Designing a minibinder against a helical site on KdsC

A surface that mixes hydrocarbon with positive charge asks two things of a partner: to cover the nonpolar groups, and to leave the charges either paired or in water. This site on the bacterial enzyme 3-deoxy-D-manno-octulosonate 8-phosphate phosphatase KdsC posed that problem, with leucines and a tryptophan set among the arginines of an amino-terminal helix. All structures and binding outcomes described here were computed, and none was measured.

Target sequence: MNTLRWWLLRRRLRSIQLLVLDVDGVLTDGGLWFDAAGQLSKRFDVRDGLGIRLLQQAGLHIAFLSGGQGGATEVRARQLGISHCLVGIKDKPAALTALQNELGMSAAQTAFVGDDLNDLAVRPVVGLLFAPADACRPVRRGADAVLRRRGGHGAVRELAERILQERGRWGRLSRDGWKDRND

Starting minibinder, 70 residues: QLSQEELYEQLRYLLRLLIRRDRRDDDDDDGEGEEELEELRAALKEVADEVDDDAAFKIFKEVEDEEEEQ

The binder met the target with three helices. Helix 1 covered target Met1, helix 2 lay against target Leu4 and Trp7, and helix 3 reached target Leu8, Leu9, several arginines and the segment from Arg141 to Asp144. Each variant carried mutations in the binder and was compared with its parent, the working design, meaning the best found up to that point.

1. Asp54Leu replaced a helix 3 carboxylate that formed a salt bridge with target Arg12. Predicted affinity was lower, and the starting design was retained. The variant could not be placed reliably on the target. In this background, leucine apparently offered too little to make up for the lost charge pair.

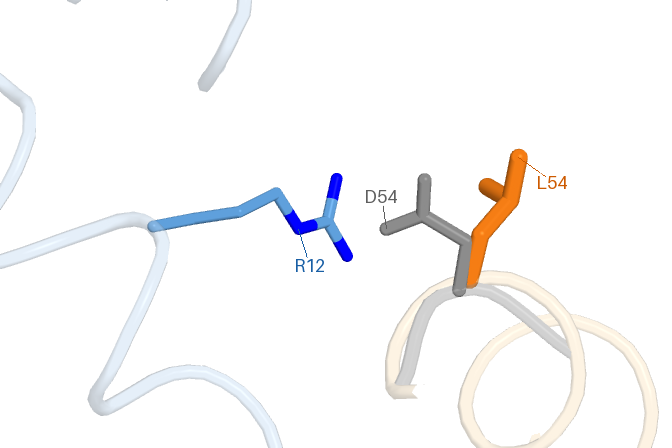
Asp54Leu overlaid on the earlier pose near target Arg12, with the old side chain gray, the new one orange and target residues blue. In every panel, a dashed line is a polar contact in that particular model; the text counts only contacts that most of the models share.

2. Asp49Glu lengthened an acidic side chain on helix 2 that lay against target Trp7 and paired with Arg10. Predicted affinity was higher, and this became the working design. Glu49 kept those contacts and added a salt bridge to target Arg11. The extra methylene probably brought the carboxylate within reach of both arginines.

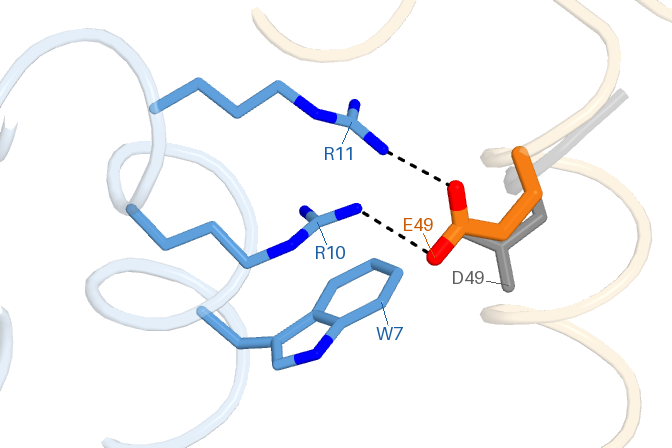
Asp49Glu with target Trp7, Arg10 and Arg11.

3. Asp26Gln removed a charge from a binder loop, at a position with no lasting target contact. Predicted affinity was essentially unchanged, and the mutation was not kept. Glutamine also made no persistent contact, which likely explained the indifference.

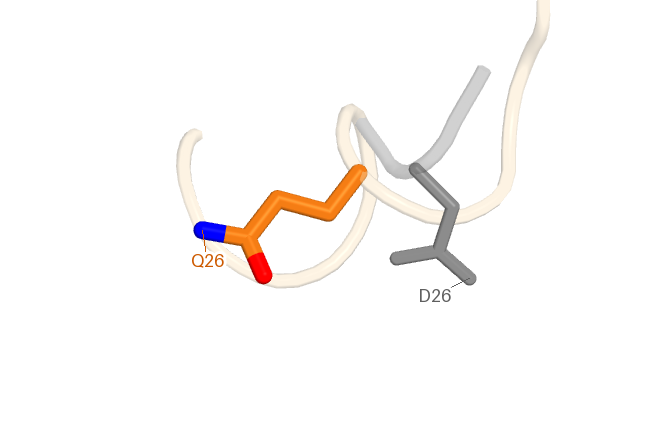
Asp26Gln, with the old binder overlaid on the new pose and no target residue near enough to draw.

4. Leu18Met/Asp54Gln/Phe57Lys altered helices 1 and 3. Leu18 had touched target Met1, Asp54 had paired with target Arg12, and Phe57 had nestled among target Arg5, Leu8, Leu9 and Asp144. The variant had far lower predicted affinity and was discarded. No dependable model of the complex emerged. Lysine seemed a poor substitute for an aromatic ring among leucines and arginines, although its effect could not be separated from the others.

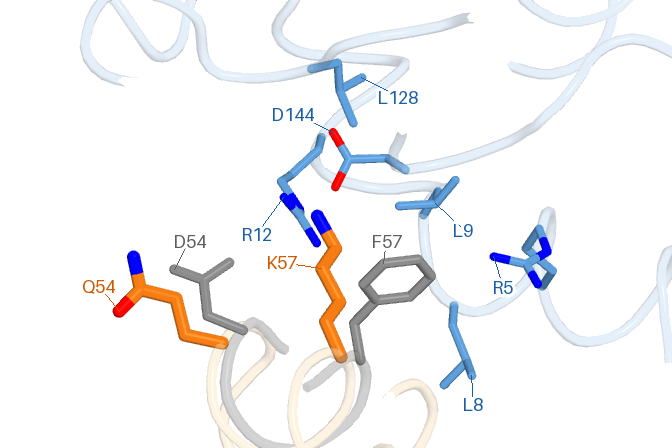
Phe57Lys and Asp54Gln overlaid on the earlier pose, near target Arg5, Leu8, Leu9, Arg12 and Asp144.

5. Lys45Ile/Glu49Trp/Phe60Glu changed Lys45 and Glu49, which both rested on target Trp7, the latter also bridging Arg10 and Arg11. On helix 3, Phe60 had covered target Met1, Leu4, Arg5 and Leu8. Predicted affinity was much lower, so the working design stood. The binding geometry was left uncertain. Losing the salt bridges and bringing a carboxylate against leucines were both plausible costs.

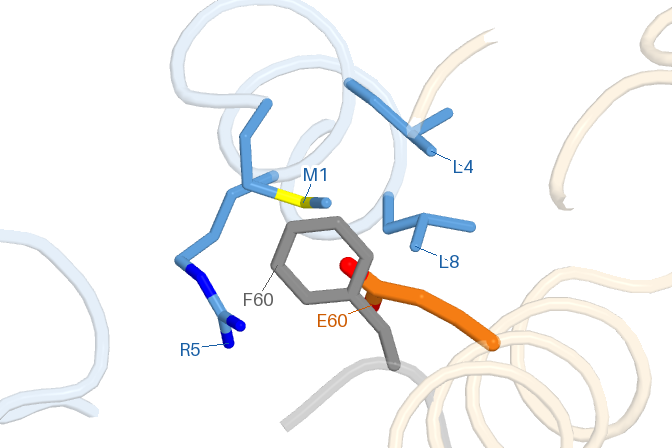
Phe60Glu with target Met1, Leu4, Arg5 and Leu8.

6. Leu44Met/Glu64Asn replaced a helix 2 leucine touching target Leu4 and a helix 3 glutamate paired with target Arg5. The pair gave far lower predicted affinity and was dropped. Modelling found no convincing arrangement. Short, neutral asparagine could not reproduce the salt bridge, and flexible methionine may have fitted less well, but neither was tested alone.

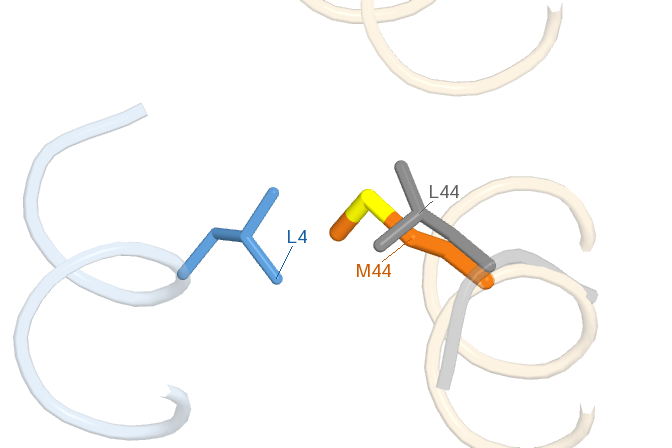
Leu44Met overlaid on the earlier pose beside target Leu4.

7. Lys45Glu reversed the charge of a helix 2 residue lying against target Trp7. Predicted affinity was far lower, and lysine stayed. The variant had no well-defined position on the target. Lysine can offer an indole ring both a long hydrocarbon stem and a positive charge, whereas glutamate probably covered it poorly and may have repelled binder Glu49, a turn away. An arginine-rich target evidently did not favor acid everywhere.

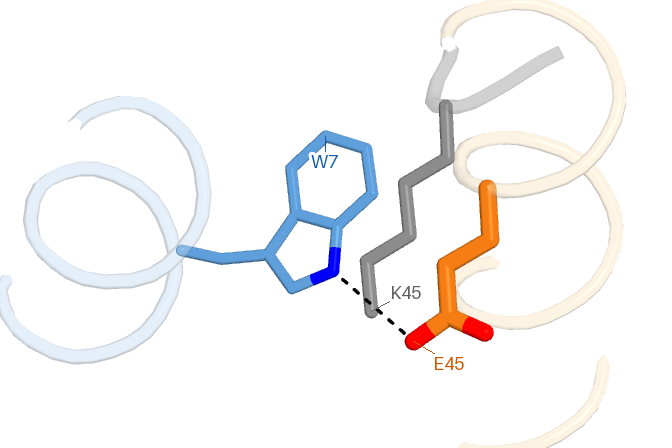
Lys45Glu beside target Trp7.

8. Ser3Thr/Leu15Ile/Phe57His changed a loop serine with no lasting contact, a helix 1 leucine that grazed target Leu4, and the ring seated against target Arg5, Leu8, Leu9 and Asp144. Much lower predicted affinity ruled the variant out. Its contacts could not be assigned with confidence. As in variant 4, a more polar residue at position 57 may have suited the target leucines poorly, though accompanying mutations again clouded the inference.

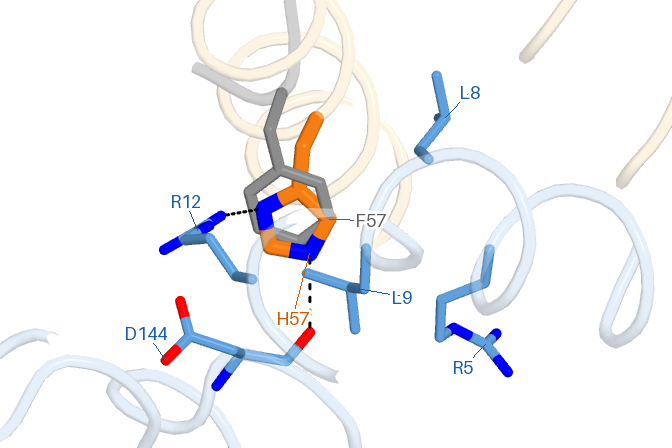
Phe57His with target Arg5, Leu8, Leu9, Arg12 and Asp144.

9. Leu44Glu/Asp53Leu/Asp54Ala put a charge where leucine had touched target Leu4 and removed the helix 3 aspartates paired with target Arg11 and Arg12. Predicted affinity came out far lower, and none of the mutations was retained. No reliable complex was obtained. A carboxylate facing a leucine, the loss of neighboring salt bridges, or both could have been responsible.

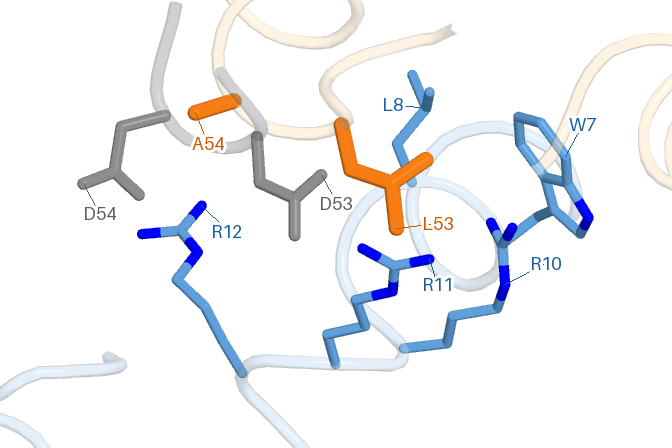
Asp53Leu and Asp54Ala with target Trp7, Leu8, Arg10, Arg11 and Arg12.

10. Lys45Ile/Asp53Gln/Ala56Ile replaced the lysine on target Trp7, the aspartate paired with target Arg11, and a helix 3 alanine that brushed target Leu8. The working design remained, as predicted affinity was much lower. The variant's placement was unresolved. Isoleucine might have covered the tryptophan poorly at position 45 or caused crowding at 56, and the lost charge at 53 may have contributed.

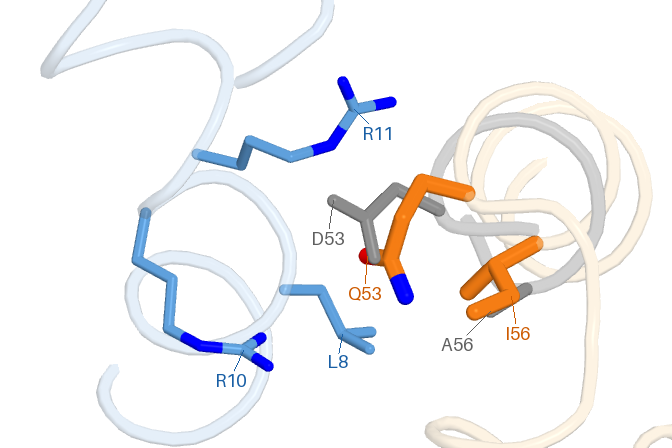
Asp53Gln and Ala56Ile with target Leu8, Arg10 and Arg11.

11. Asp29Gly/Asp54Val/Phe60Tyr altered a loop residue without a steady partner, the aspartate bridging to target Arg12, and the ring over target Met1, Leu4, Arg5 and Leu8. Predicted affinity was far lower, and the variant was set aside. No trustworthy binding mode appeared. Burying a tyrosine hydroxyl among nonpolar groups may have been costly, but the other mutations could not be excluded as causes.

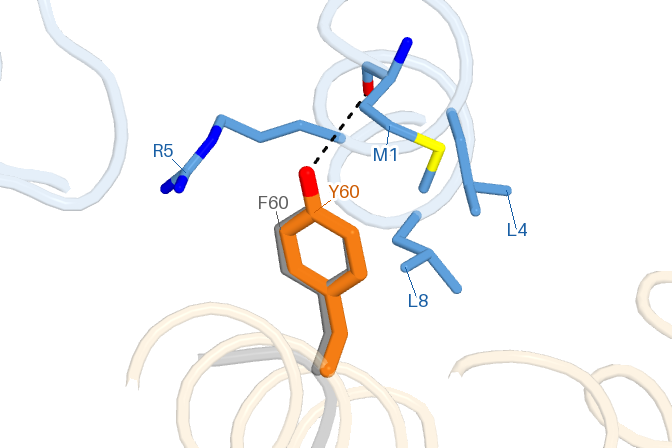
Phe60Tyr with target Met1, Leu4, Arg5 and Leu8.

12. Leu44Val shortened the helix 2 side chain that touched target Leu4. The result was higher predicted affinity, and valine joined Glu49 in the working design. Val44 still met target Leu4, and binder Lys45 now reached that leucine too. A compact nonpolar group probably let the helices settle more snugly. The longer methionine and glutamate had appeared here only alongside other mutations.

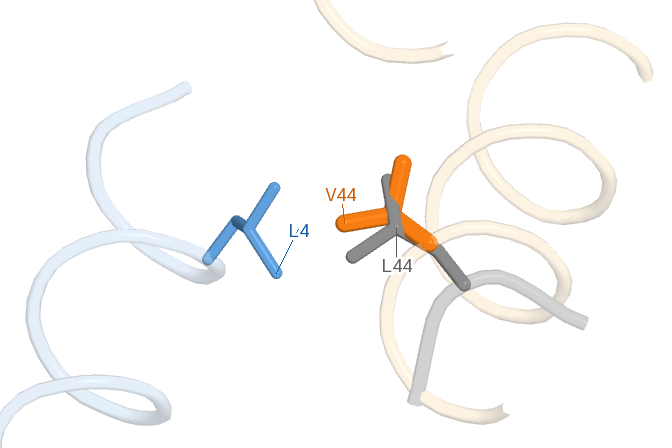
Leu44Val beside target Leu4.

13. Arg41Met/Asp53His/Lys61Arg spanned helices 2 and 3. Arg41 had only skimmed target Met1, and Asp53 had formed a salt bridge with target Arg11. Lys61 had hydrogen-bonded to the backbone of target Arg141 and Ala143, close to the like charge of Arg5. Predicted affinity was higher, and all three mutations were carried forward. Met41 packed against target Leu4, His53 lay along target Arg11 and hydrogen-bonded to it, and Arg61 kept the lysine's contacts. Fuller coverage of the leucine was a plausible benefit, but no mutation could be credited individually.

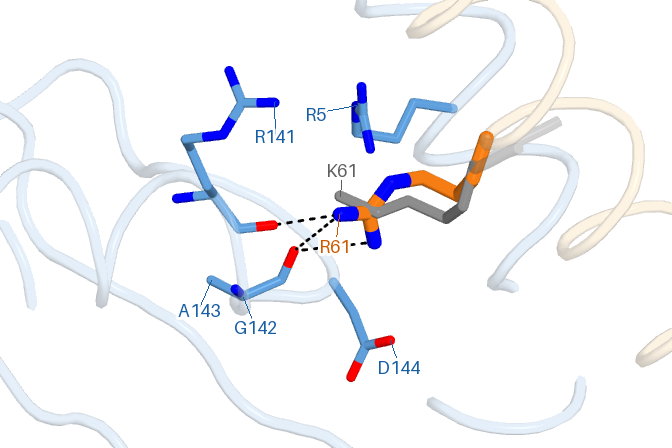
Lys61Arg with target Arg5, Arg141, Gly142, Ala143 and Asp144.

14. Asp54Ile/Lys58Ala removed the aspartate paired with target Arg12 and, a turn along helix 3, a lysine with no regular target contact. With higher predicted affinity, this variant became the working design. Ile54 only grazed the arginine and Ala58 found no partner, so the contacts did not explain the gain. Unlike Asp54Leu in variant 1, this pair preserved net charge and entered an already altered interface. Either difference, or the shape of isoleucine, might have mattered.

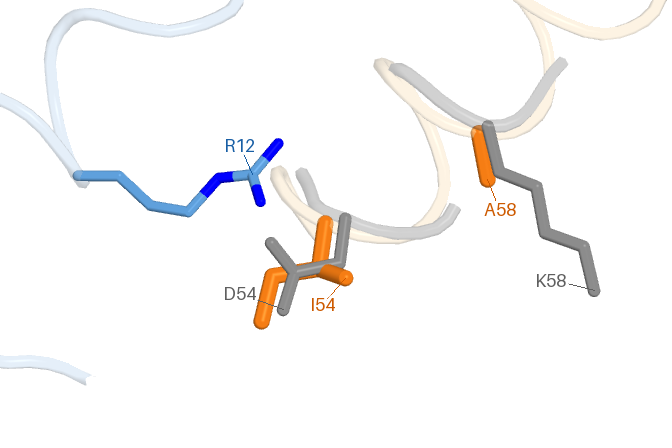
Asp54Ile and Lys58Ala with target Arg12.

15. Glu38Asp shortened a helix 2 side chain that made no sustained contact with the target. Predicted affinity stayed about level, and glutamate was retained. Aspartate likewise remained unengaged and carried the same charge, presumably leaving the interface undisturbed.

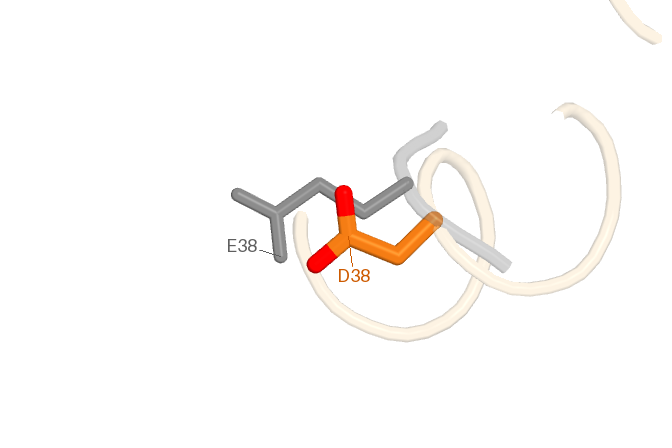
Glu38Asp, with no target residue close enough to show.

16. Glu69Ala removed a charge near the end of helix 3, where the binder had no steady hold on the target. There was no appreciable change in predicted affinity, and the working design stood. Alanine gained no contact, suggesting that the position lay outside the binding surface.

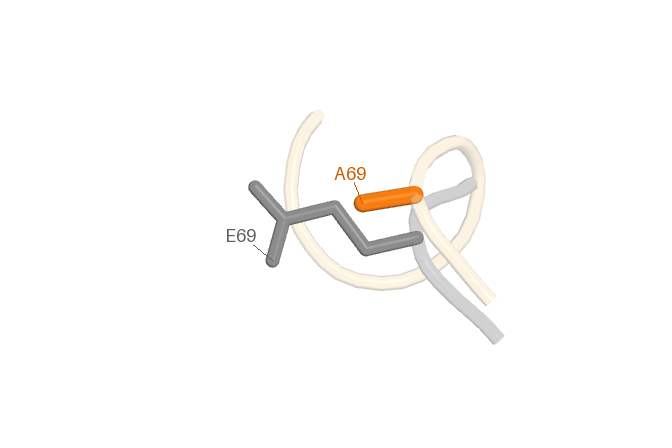
Glu69Ala, with no target residue within drawing distance.

17. Glu62Asp trimmed a helix 3 residue that lacked a stable target partner. Predicted affinity was about the same, and the mutation was not adopted. Asp62 made no lasting contact, although neighboring binder Arg61 acquired a salt bridge to target Asp144. That pairing apparently brought little net benefit, perhaps because charges must shed water to meet.

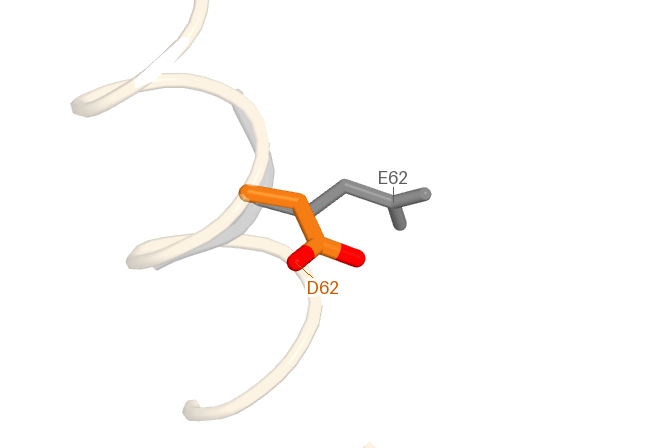
Glu62Asp, with no target residue near enough to appear.

The best design was variant 14, which carried Arg41Met/Leu44Val/Asp49Glu/Asp53His/Asp54Ile/Lys58Ala/Lys61Arg. Its predicted affinity was far higher than that of the starting design, and its interface was modelled with confidence.

Final sequence: QLSQEELYEQLRYLLRLLIRRDRRDDDDDDGEGEEELEELMAAVKEVAEEVDHIAAFAIFREVEDEEEEQ

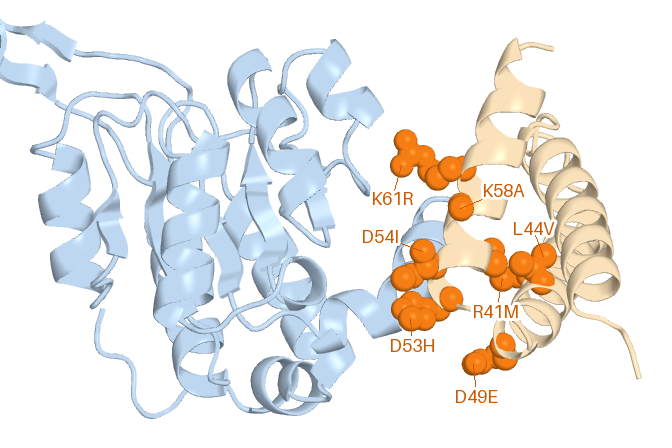
The final complex, with the target pale blue, the binder pale orange and side chains that differ from the start as orange spheres.

The predictions favored a nonpolar center bordered by well-placed polar groups. Binder Phe57 and Phe60 covered the target face formed by Leu4, Arg5, Leu8 and Leu9. A compact valine at binder position 44 suited target Leu4, which binder Met41 also touched. Binder Lys45 and Ala48 lay against target Trp7, while binder Leu18, Ile19 and Asp22 covered target Met1.

At the border, the predictions preferred glutamate to aspartate at position 49, where it reached target Arg10 and Arg11. The best design also paired its Glu64 with target Arg5, rested His53 on target Arg11 and Arg12, and used Arg61 to hydrogen-bond to the target backbone at Arg141 and Ala143. The acids at positions 53 and 54 were dispensable in some combinations, but leucine alone at 54 was disfavored.

The clearest choice to avoid was glutamate at position 45. The predictions also argued against more polar replacements for either phenylalanine, a charge at 44, bulk at 56 and loss of the acid at 49 or 64, although that evidence came only from combined mutations. Single changes away from the interface left predicted affinity about where it was.